The target is a secreted protein from Pseudomonadota.

Target sequence: MRILPSLVLAAGLLSGSAAWADPVPADKMDYVGNWQGKDMQLSLSKEGKVEYKRGRPNDQVNLSIDLKGFKGNNFEAGVAFVRTTFVVSKPPHREDGKWKMTVDGVELTRAD

Starting minibinder: SEMSLEEVEKQERRNAKHHKEGKKNFKKAIKAAEGDPKLKKDLEDLHKDHEKADPNDHDAMILLAMRLKKIMKEAKNQ

Co-folded model of the target and the binder:
């Protein structure tokens, strides 16, 4: 009894509007894909799954969080009420025959 | 185009707002977990680390979010 009611209440508070990812809006589909840069890898799916790797190749942390939406060129992601913003100073664009964007000061190239 | 000083400050204010809301929601979640000592302890430990974190250090904030995800999964499986 104690565990079940507490679990339901805590899960409800933690699962609020953050229970699932927001899908990528139609006008942001160029963000979708697998992006690679210096000591940073970022993957965004159409369903709003954000996979993020940062650090040196032998000390990489592989993270999976949910898209919480876009604000201008920037997007927010996280879990429940803990979120952060990926700052996109240069949104997806074609450069030298490749798709590029700049996230948190890191230039990323989309793998095709 | 690069972000202006004004745009940076606006983004930092948004990050601070989310961080403040997160602190408040941690307190609510901890109180709701009062009948579950393990969940309450895990949330308290994460709350302390979240409180100390720089909301503009998004790597730190992502790691805190992943810890919360783990806590939620473990609570669901009990």
């Amino acid at each position: 009894m104690r565990i079940l009611p507490s679990l339901v209440l805590a899960a409800g508070l933690l699962s609020g509007s953050a229970a699932w990812a927001d899908p990528v809006p139609a006008d942001k589909m160029d963000y979708v894909g697998n992006w690679q840069g210096k000591d940073m890898q970022l993957s965004l799916s159409k369903e709003g799954k954000v996979e993020y790797k940062r650090g040196r190749p032998n000390d990489q942390v592989n993270l999976s969080i949910d898209l919480k939406g876009f604000k201008g060129n920037n997007f927010e992601a996280g879990v429940a009420f803990v979120r952060t913003t990926f700052v996109v100073s240069k949104p997806p664009h074609r450069e030298d025959g490749k798709w590029k964007m700049t996230v948190d000061g890191v230039e990323l190239t989309r793998a095709d | 185009s690069e972000m202006s000083l004004e745009e940076v400050e606006k983004q930092e204010r948004r990050n601070a707002k989310h961080h403040k809301e997160g602190k408040k929601n941690f307190k609510k979640a901890i109180k709701a977990a009062e009948g579950d000592p393990k969940l309450k302890k895990d949330l308290e430990d994460l709350h302390k680390d979240h409180e100390k974190a720089d909301p503009n250090d998004h790597d730190a904030m992502i790691l805190l979010a992943m810890r919360l995800k783990k806590i939620m999964k473990e609570a669901k499986n009990q």

Every structure and binding outcome here is a prediction from modeling, not a measurement.

The first variant puts lysine in place of the binder's Leu63, a third-helix residue that rests against the target's own Leu63. Predicted affinity is about level with the starting design, which remains the reference, the best design so far. The lysine finds no steady partner, so the leucine pairing it removes probably contributes little.

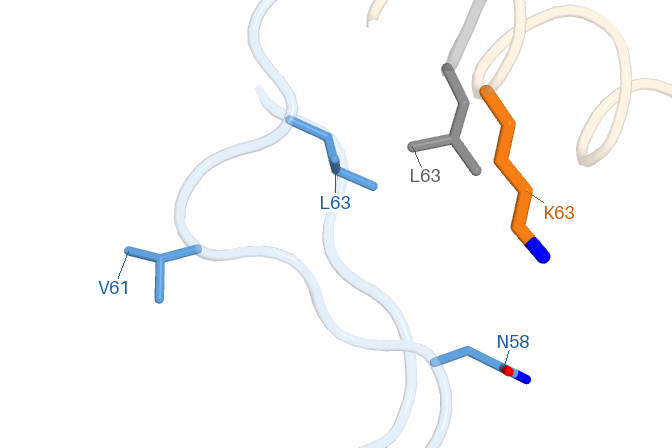
Lysine in place of Leu63, with the old side chain gray, the new one orange, and target Asn58, Val61 and Leu63 blue. Throughout, dashed lines are the polar contacts of just the one model drawn; the text counts only contacts that most of the models share.

Next comes tyrosine in place of His18, which sits in the binder's first helix, hydrogen-bonds to target Glu76 and lies against both Glu76 and Arg83. The modeled interaction is essentially undisturbed. Tyrosine makes the same contacts, suggesting that one polar ring can stand in for another here.

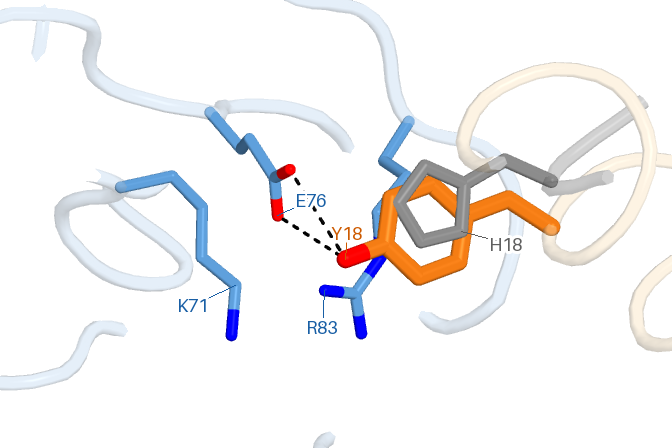
Tyrosine in place of His18, beside target Lys71, Glu76 and Arg83.

Farther along that helix, Phe26 leans on target Phe81 and Val82. With histidine in its place, binding is predicted to weaken. Histidine keeps Phe81 but loses Val82. Binder His50 and Met61 also lose their contacts with target Val82 and Thr84, although binder Leu68 picks up Val79. A smaller, more polar ring seems a poor match for this greasy patch.

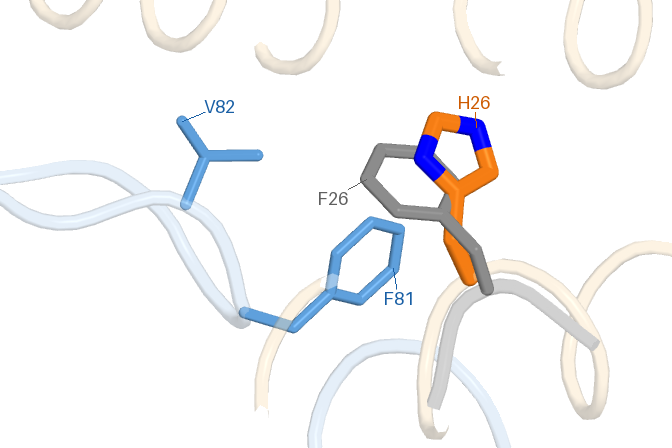
Histidine in place of Phe26, with target Phe81 and Val82.

Asparagine in place of His18 revisits the contact with target Glu76 and Arg83. This substitution improves predicted affinity, and the variant becomes the reference. Asn18 keeps the hydrogen bond to Glu76 and still touches Arg83, but no longer presses against the glutamate, while binder Leu68 gains target Val79. A compact amide may supply the bond with less crowding than either ring.

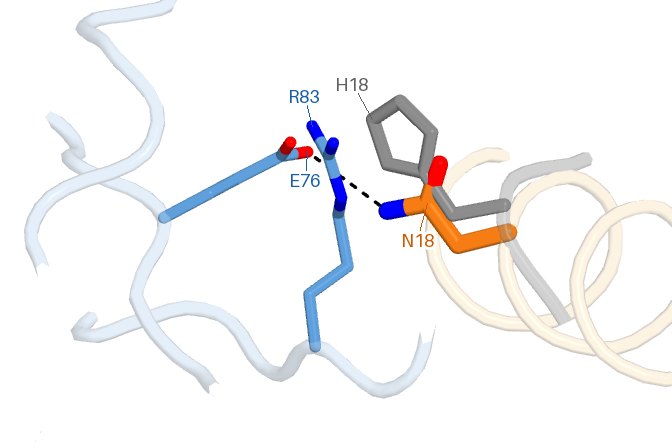
Asparagine in place of His18, with target Glu76 and Arg83.

Proline in place of Leu68 changes a third-helix residue that now touches target Val79, Phe81 and Val82. The prediction is a steep decline from the reference, and no bound arrangement can be modeled with confidence. Proline lacks the backbone hydrogen that a helix needs, so it probably distorts this one as well as removing leucine's nonpolar contacts.

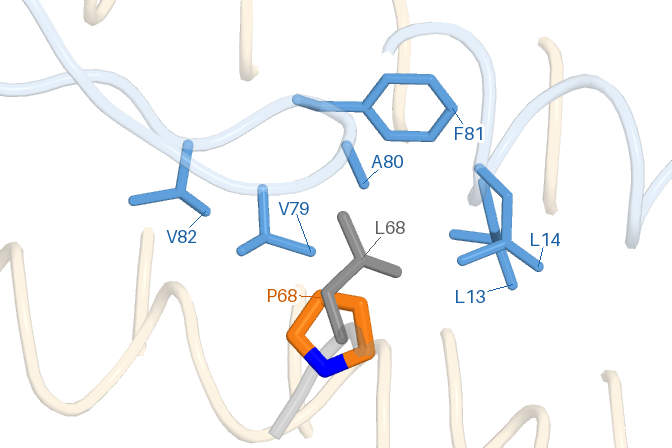
Proline in place of Leu68, near target Leu13, Leu14 and Val79 through Val82.

Alanine in place of Leu43 shortens a second-helix side chain that has no lasting contact with the target. As a result, the predicted interaction is severely undermined, and the binder's placement becomes uncertain. Interface contacts do not explain this. The leucine may help hold the binder's helices together, a job for which alanine would be too small.

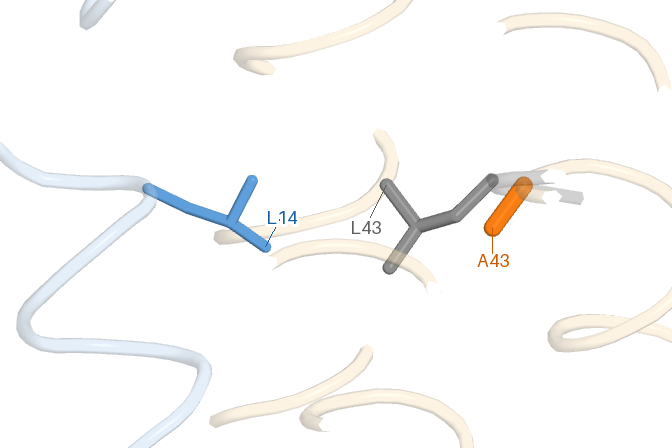
Alanine in place of Leu43, laid onto the earlier design's pose near target Leu14.

Lys69, in the binder's third helix, hydrogen-bonds to the backbone of target Ser64 and touches Val79, though it also lies near the like charge of target Lys49. If tryptophan takes its place, binding is expected to weaken. The ring keeps Val79 but loses the hydrogen bond, and binder Gln11, Ile62 and Ala65 each give up some packing. The backbone bond may be worth more than any relief from charge repulsion.

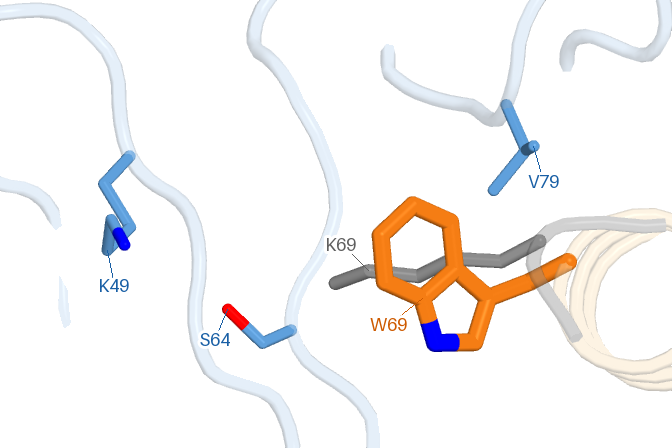
Tryptophan in place of Lys69, with target Lys49, Ser64 and Val79.

Tryptophan in place of Ile62 enlarges a third-helix residue nestled among target Tyr52, Leu63, Ile65, Thr84 and Phe86. This leaves predicted affinity about as it is. The ring gives up Leu63, keeps the others and reaches target Val50 and Glu51, while binder His58 loses its hydrogen bond to target Asp104. The site appears to have room for bulk, with gains and losses roughly canceling.

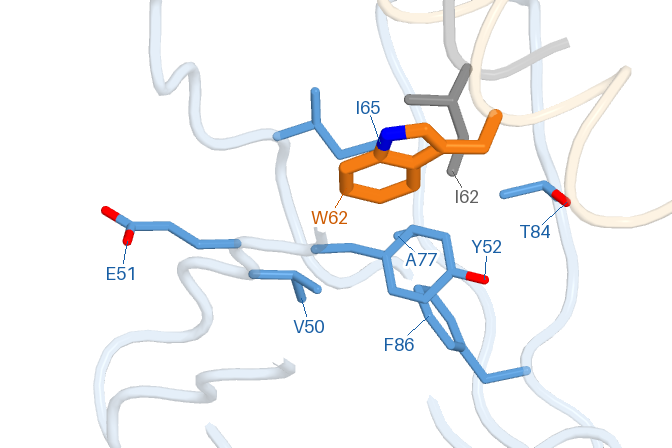
Tryptophan in place of Ile62, among target residues including Val50, Glu51, Tyr52 and Phe86.

A turn earlier in that helix, glutamine goes in place of His58. The histidine lies against target Tyr52, Thr84 and Phe86, and hydrogen-bonds to Thr84, Asp104 and the backbone of Thr85. Computed affinity improves on the reference, so Gln58 is carried forward with Asn18. Glutamine retains the bonds to Asp104 and Thr85, bonds to Tyr52 instead of Thr84, and still rests on Thr84 and Phe86. Its flexible amide may meet these polar groups at better angles than a rigid ring can.

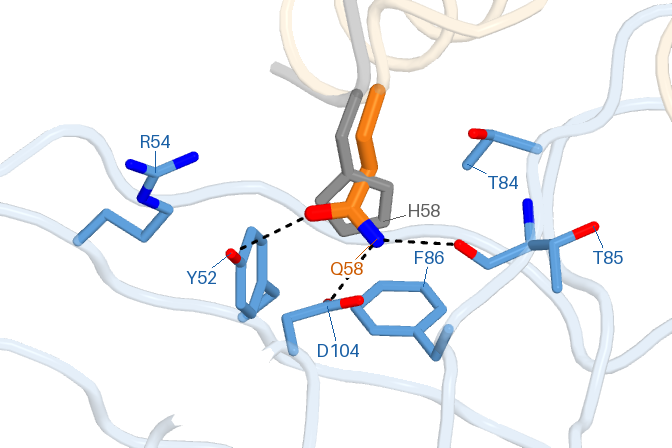
Glutamine in place of His58, with target Tyr52, Arg54, Thr84, Thr85, Phe86 and Asp104.

Tryptophan in place of Leu68 returns to the patch formed by target Val79, Phe81 and Val82. The substitution greatly undermines the modeled interaction. Tryptophan touches Val79, Ala80 and Phe81 but misses Val82, and binder Ala65 comes away from target Gly78. Being hydrophobic is apparently not enough, since a ring this large may prop the helix off the surface.

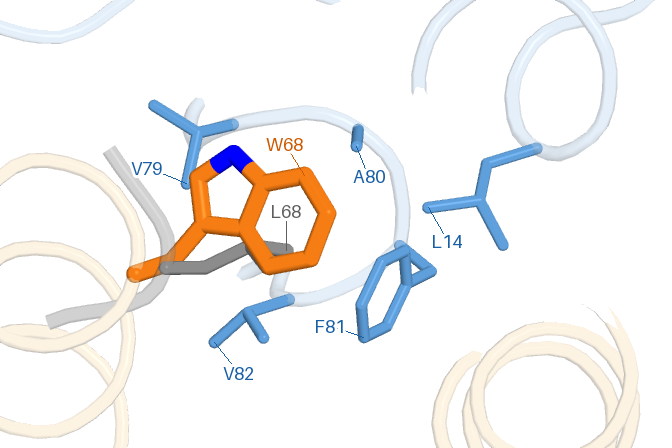
Tryptophan in place of Leu68, with target Leu14 and Val79 through Val82.

Gly22, in the binder's first helix, only grazes target Phe81. If tryptophan is introduced here, predicted binding weakens sharply. The new residue meets target Val82 and Arg83 and bonds to the Arg83 backbone, but the whole binder shifts. Its Gln11 and Asn15 lose their hydrogen bonds to target Thr85, and Asn18 loses its bond to Glu76. Glycine's lack of a side chain probably lets the helix sit where those bonds can form.

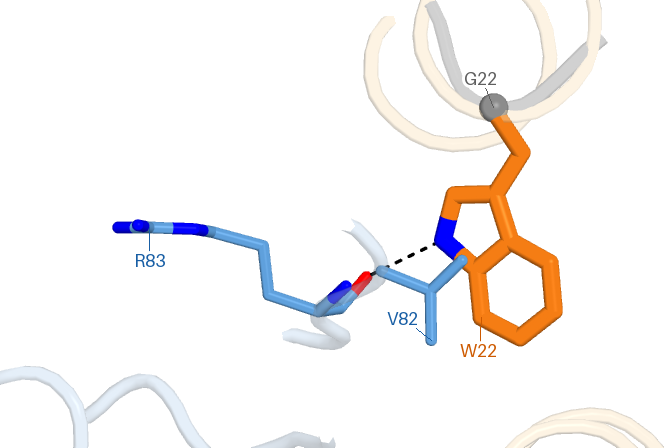
Tryptophan in place of Gly22, near target Val82 and Arg83, with the old binder laid onto the new pose.

Valine in place of Phe26 again alters the contact with target Phe81 and Val82. It lowers predicted affinity. Like histidine, valine holds on to Phe81 and loses Val82. Because valine is nonpolar, the two results together suggest that this position needs phenylalanine's reach, and that greasiness alone will not do.

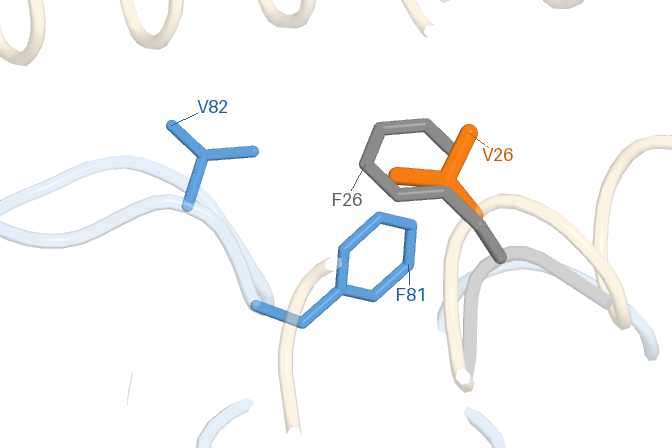
Valine in place of Phe26, with target Phe81 and Val82.

Asparagine in place of Asp36 removes a charge from a binder loop that just brushes target Ile3 and Ser6. The prediction shows no real departure from the reference. Asparagine makes no stable contact, so the charge seems to matter little at this edge of the interface.

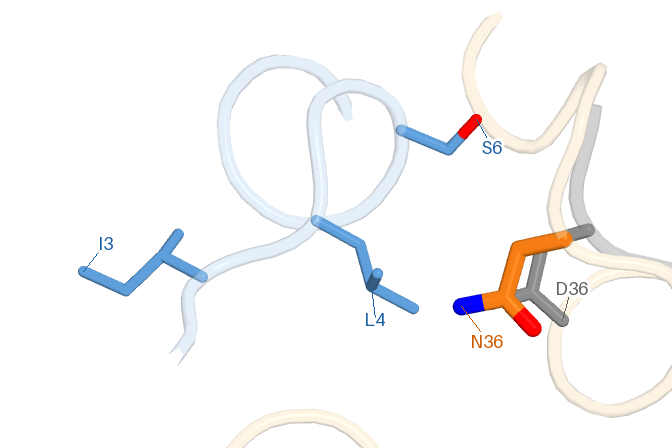
Asparagine in place of Asp36, near target Ile3, Leu4 and Ser6.

Serine in place of Gln11 shortens a first-helix residue that hydrogen-bonds to target Asn74 and Thr85. The computed interaction is largely undisturbed. Serine only skims Thr85 and Val87, but new hydrogen bonds link binder Asn15 to the Thr85 backbone and binder Asp59 to target Tyr52. These may make up for the lost bonds.

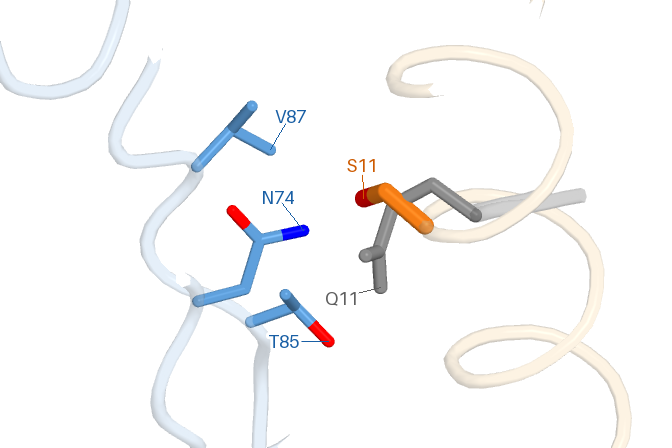
Serine in place of Gln11, with target Asn74, Thr85 and Val87.

Ala65, in the binder's third helix, sits against target Gly78, Val79 and Val82. With lysine in its place, binding is predicted to be far weaker. No reliable complex emerges, so there are no new contacts to read. A likely cause is the cost of burying a long, charged side chain against a nonpolar surface.

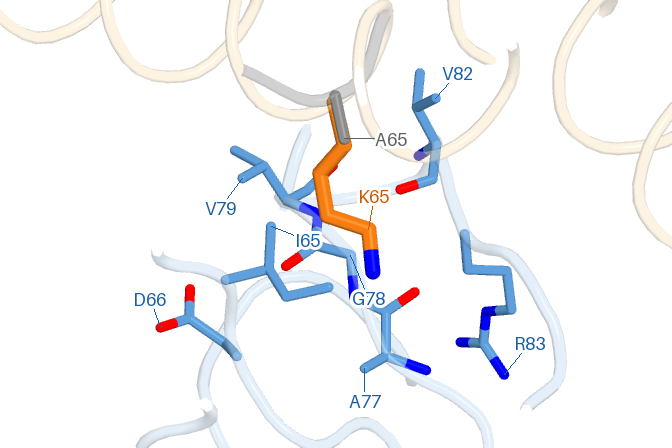
Lysine in place of Ala65, laid onto the earlier design's pose among target residues including Gly78, Val79 and Val82.

Glutamate in place of Asn25 adds a charge where the first helix touches target Phe81. Predicted affinity stays much as it is. Glutamate also lies against the ring, perhaps using the nonpolar part of its side chain while its charged tip stays in water.

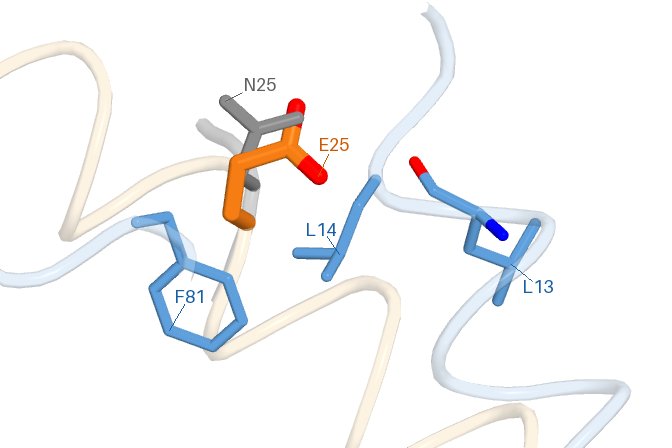
Glutamate in place of Asn25, with target Leu13, Leu14 and Phe81.

Isoleucine in place of Ala65 brings a branched side chain to the contact with target Gly78, Val79 and Val82. Predicted affinity rises above the reference, and the substitution is kept. Isoleucine preserves alanine's contacts and extends to target Arg83 and Thr84, while binder Ile62 trades target Leu63 and Thr84 for Val61. There seems to be spare room here that a compact hydrophobic group can fill and lysine cannot use.

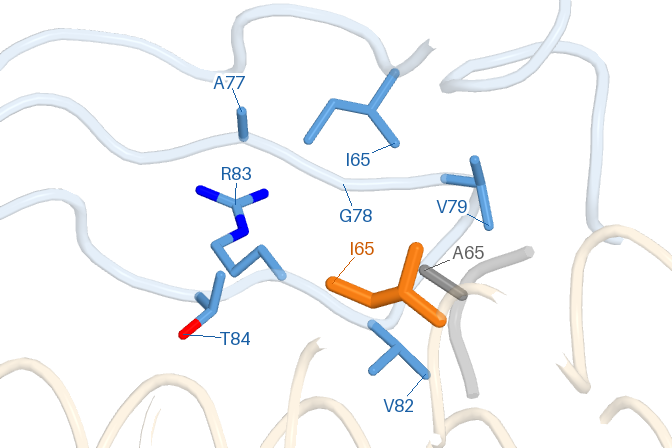
Isoleucine in place of Ala65, among target residues including Gly78, Val79, Val82, Arg83 and Thr84.

Leucine in place of Asp36 changes the loop residue that, in the new reference, has only a glancing contact with target Arg2. The modeled interaction holds about steady. Leucine settles against target Leu7, but this peripheral contact is perhaps too exposed or mobile to add much.

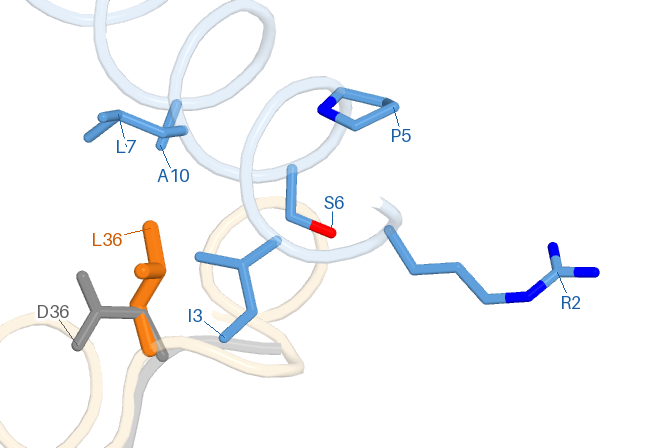
Leucine in place of Asp36, near target residues including Arg2, Ile3 and Leu7.

Asparagine in place of Asp36 is now tried on this reference too, where the aspartate lightly brushes target Arg2. Binding is again expected to stay about the same. Asparagine scarcely reaches target Leu7, supporting the view that this position has little say in binding.

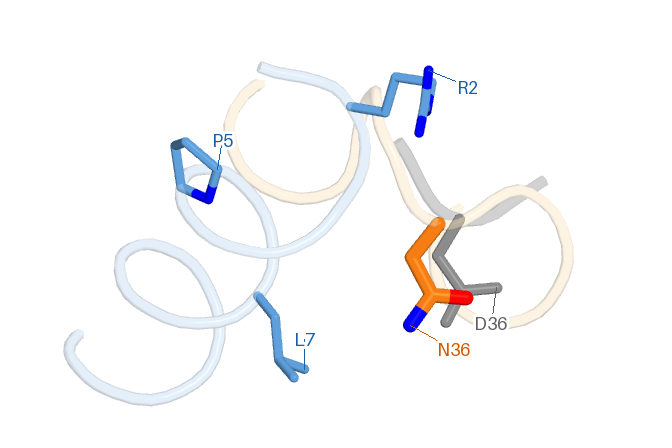
Asparagine in place of Asp36, near target Arg2, Pro5 and Leu7.

The best design overall carries asparagine in place of His18, glutamine in place of His58 and isoleucine in place of Ala65. Its predicted binding is far better than that of the starting design, and its interface is modeled with confidence.

Final sequence: SEMSLEEVEKQERRNAKNHKEGKKNFKKAIKAAEGDPKLKKDLEDLHKDHEKADPNDQDAMILLIMRLKKIMKEAKNQ

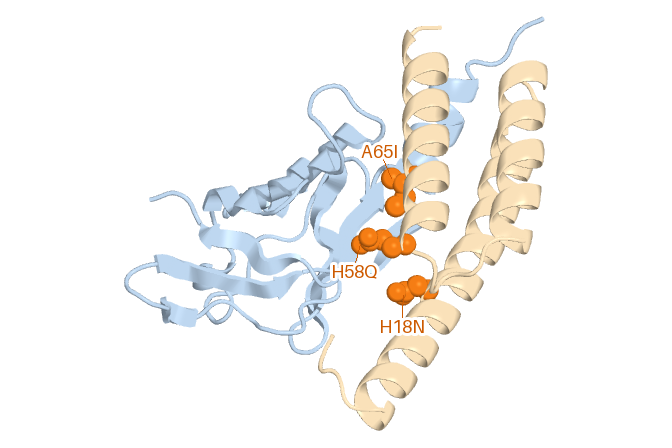
The final complex, with the target pale blue, the binder pale orange and the side chains that differ from the start as orange spheres.

For this target, the predictions favor well-fitted nonpolar side chains over its stretch from Gly78 to Val82. On the binder, that means phenylalanine at 26 to span target Phe81 and Val82, isoleucine at 65 to reach as far as Thr84, and leucine at 68 against Val79 and Val82. Around that patch they favor hydrogen bonds: binder Asn18 to target Glu76, binder Gln58 to target Asp104 and the Thr85 backbone, and binder Lys69 to the backbone of target Ser64. Binder positions 11, 25, 36, 62 and 63 tolerate the substitutions tried without a clear predicted gain.

The predictions disfavor smaller side chains at binder position 26 and tryptophan at 69. They weigh most heavily against tryptophan at 22 or 68, lysine in the nonpolar site at 65, and changes likely to unsettle the binder's own fold, such as proline at 68 or alanine at 43.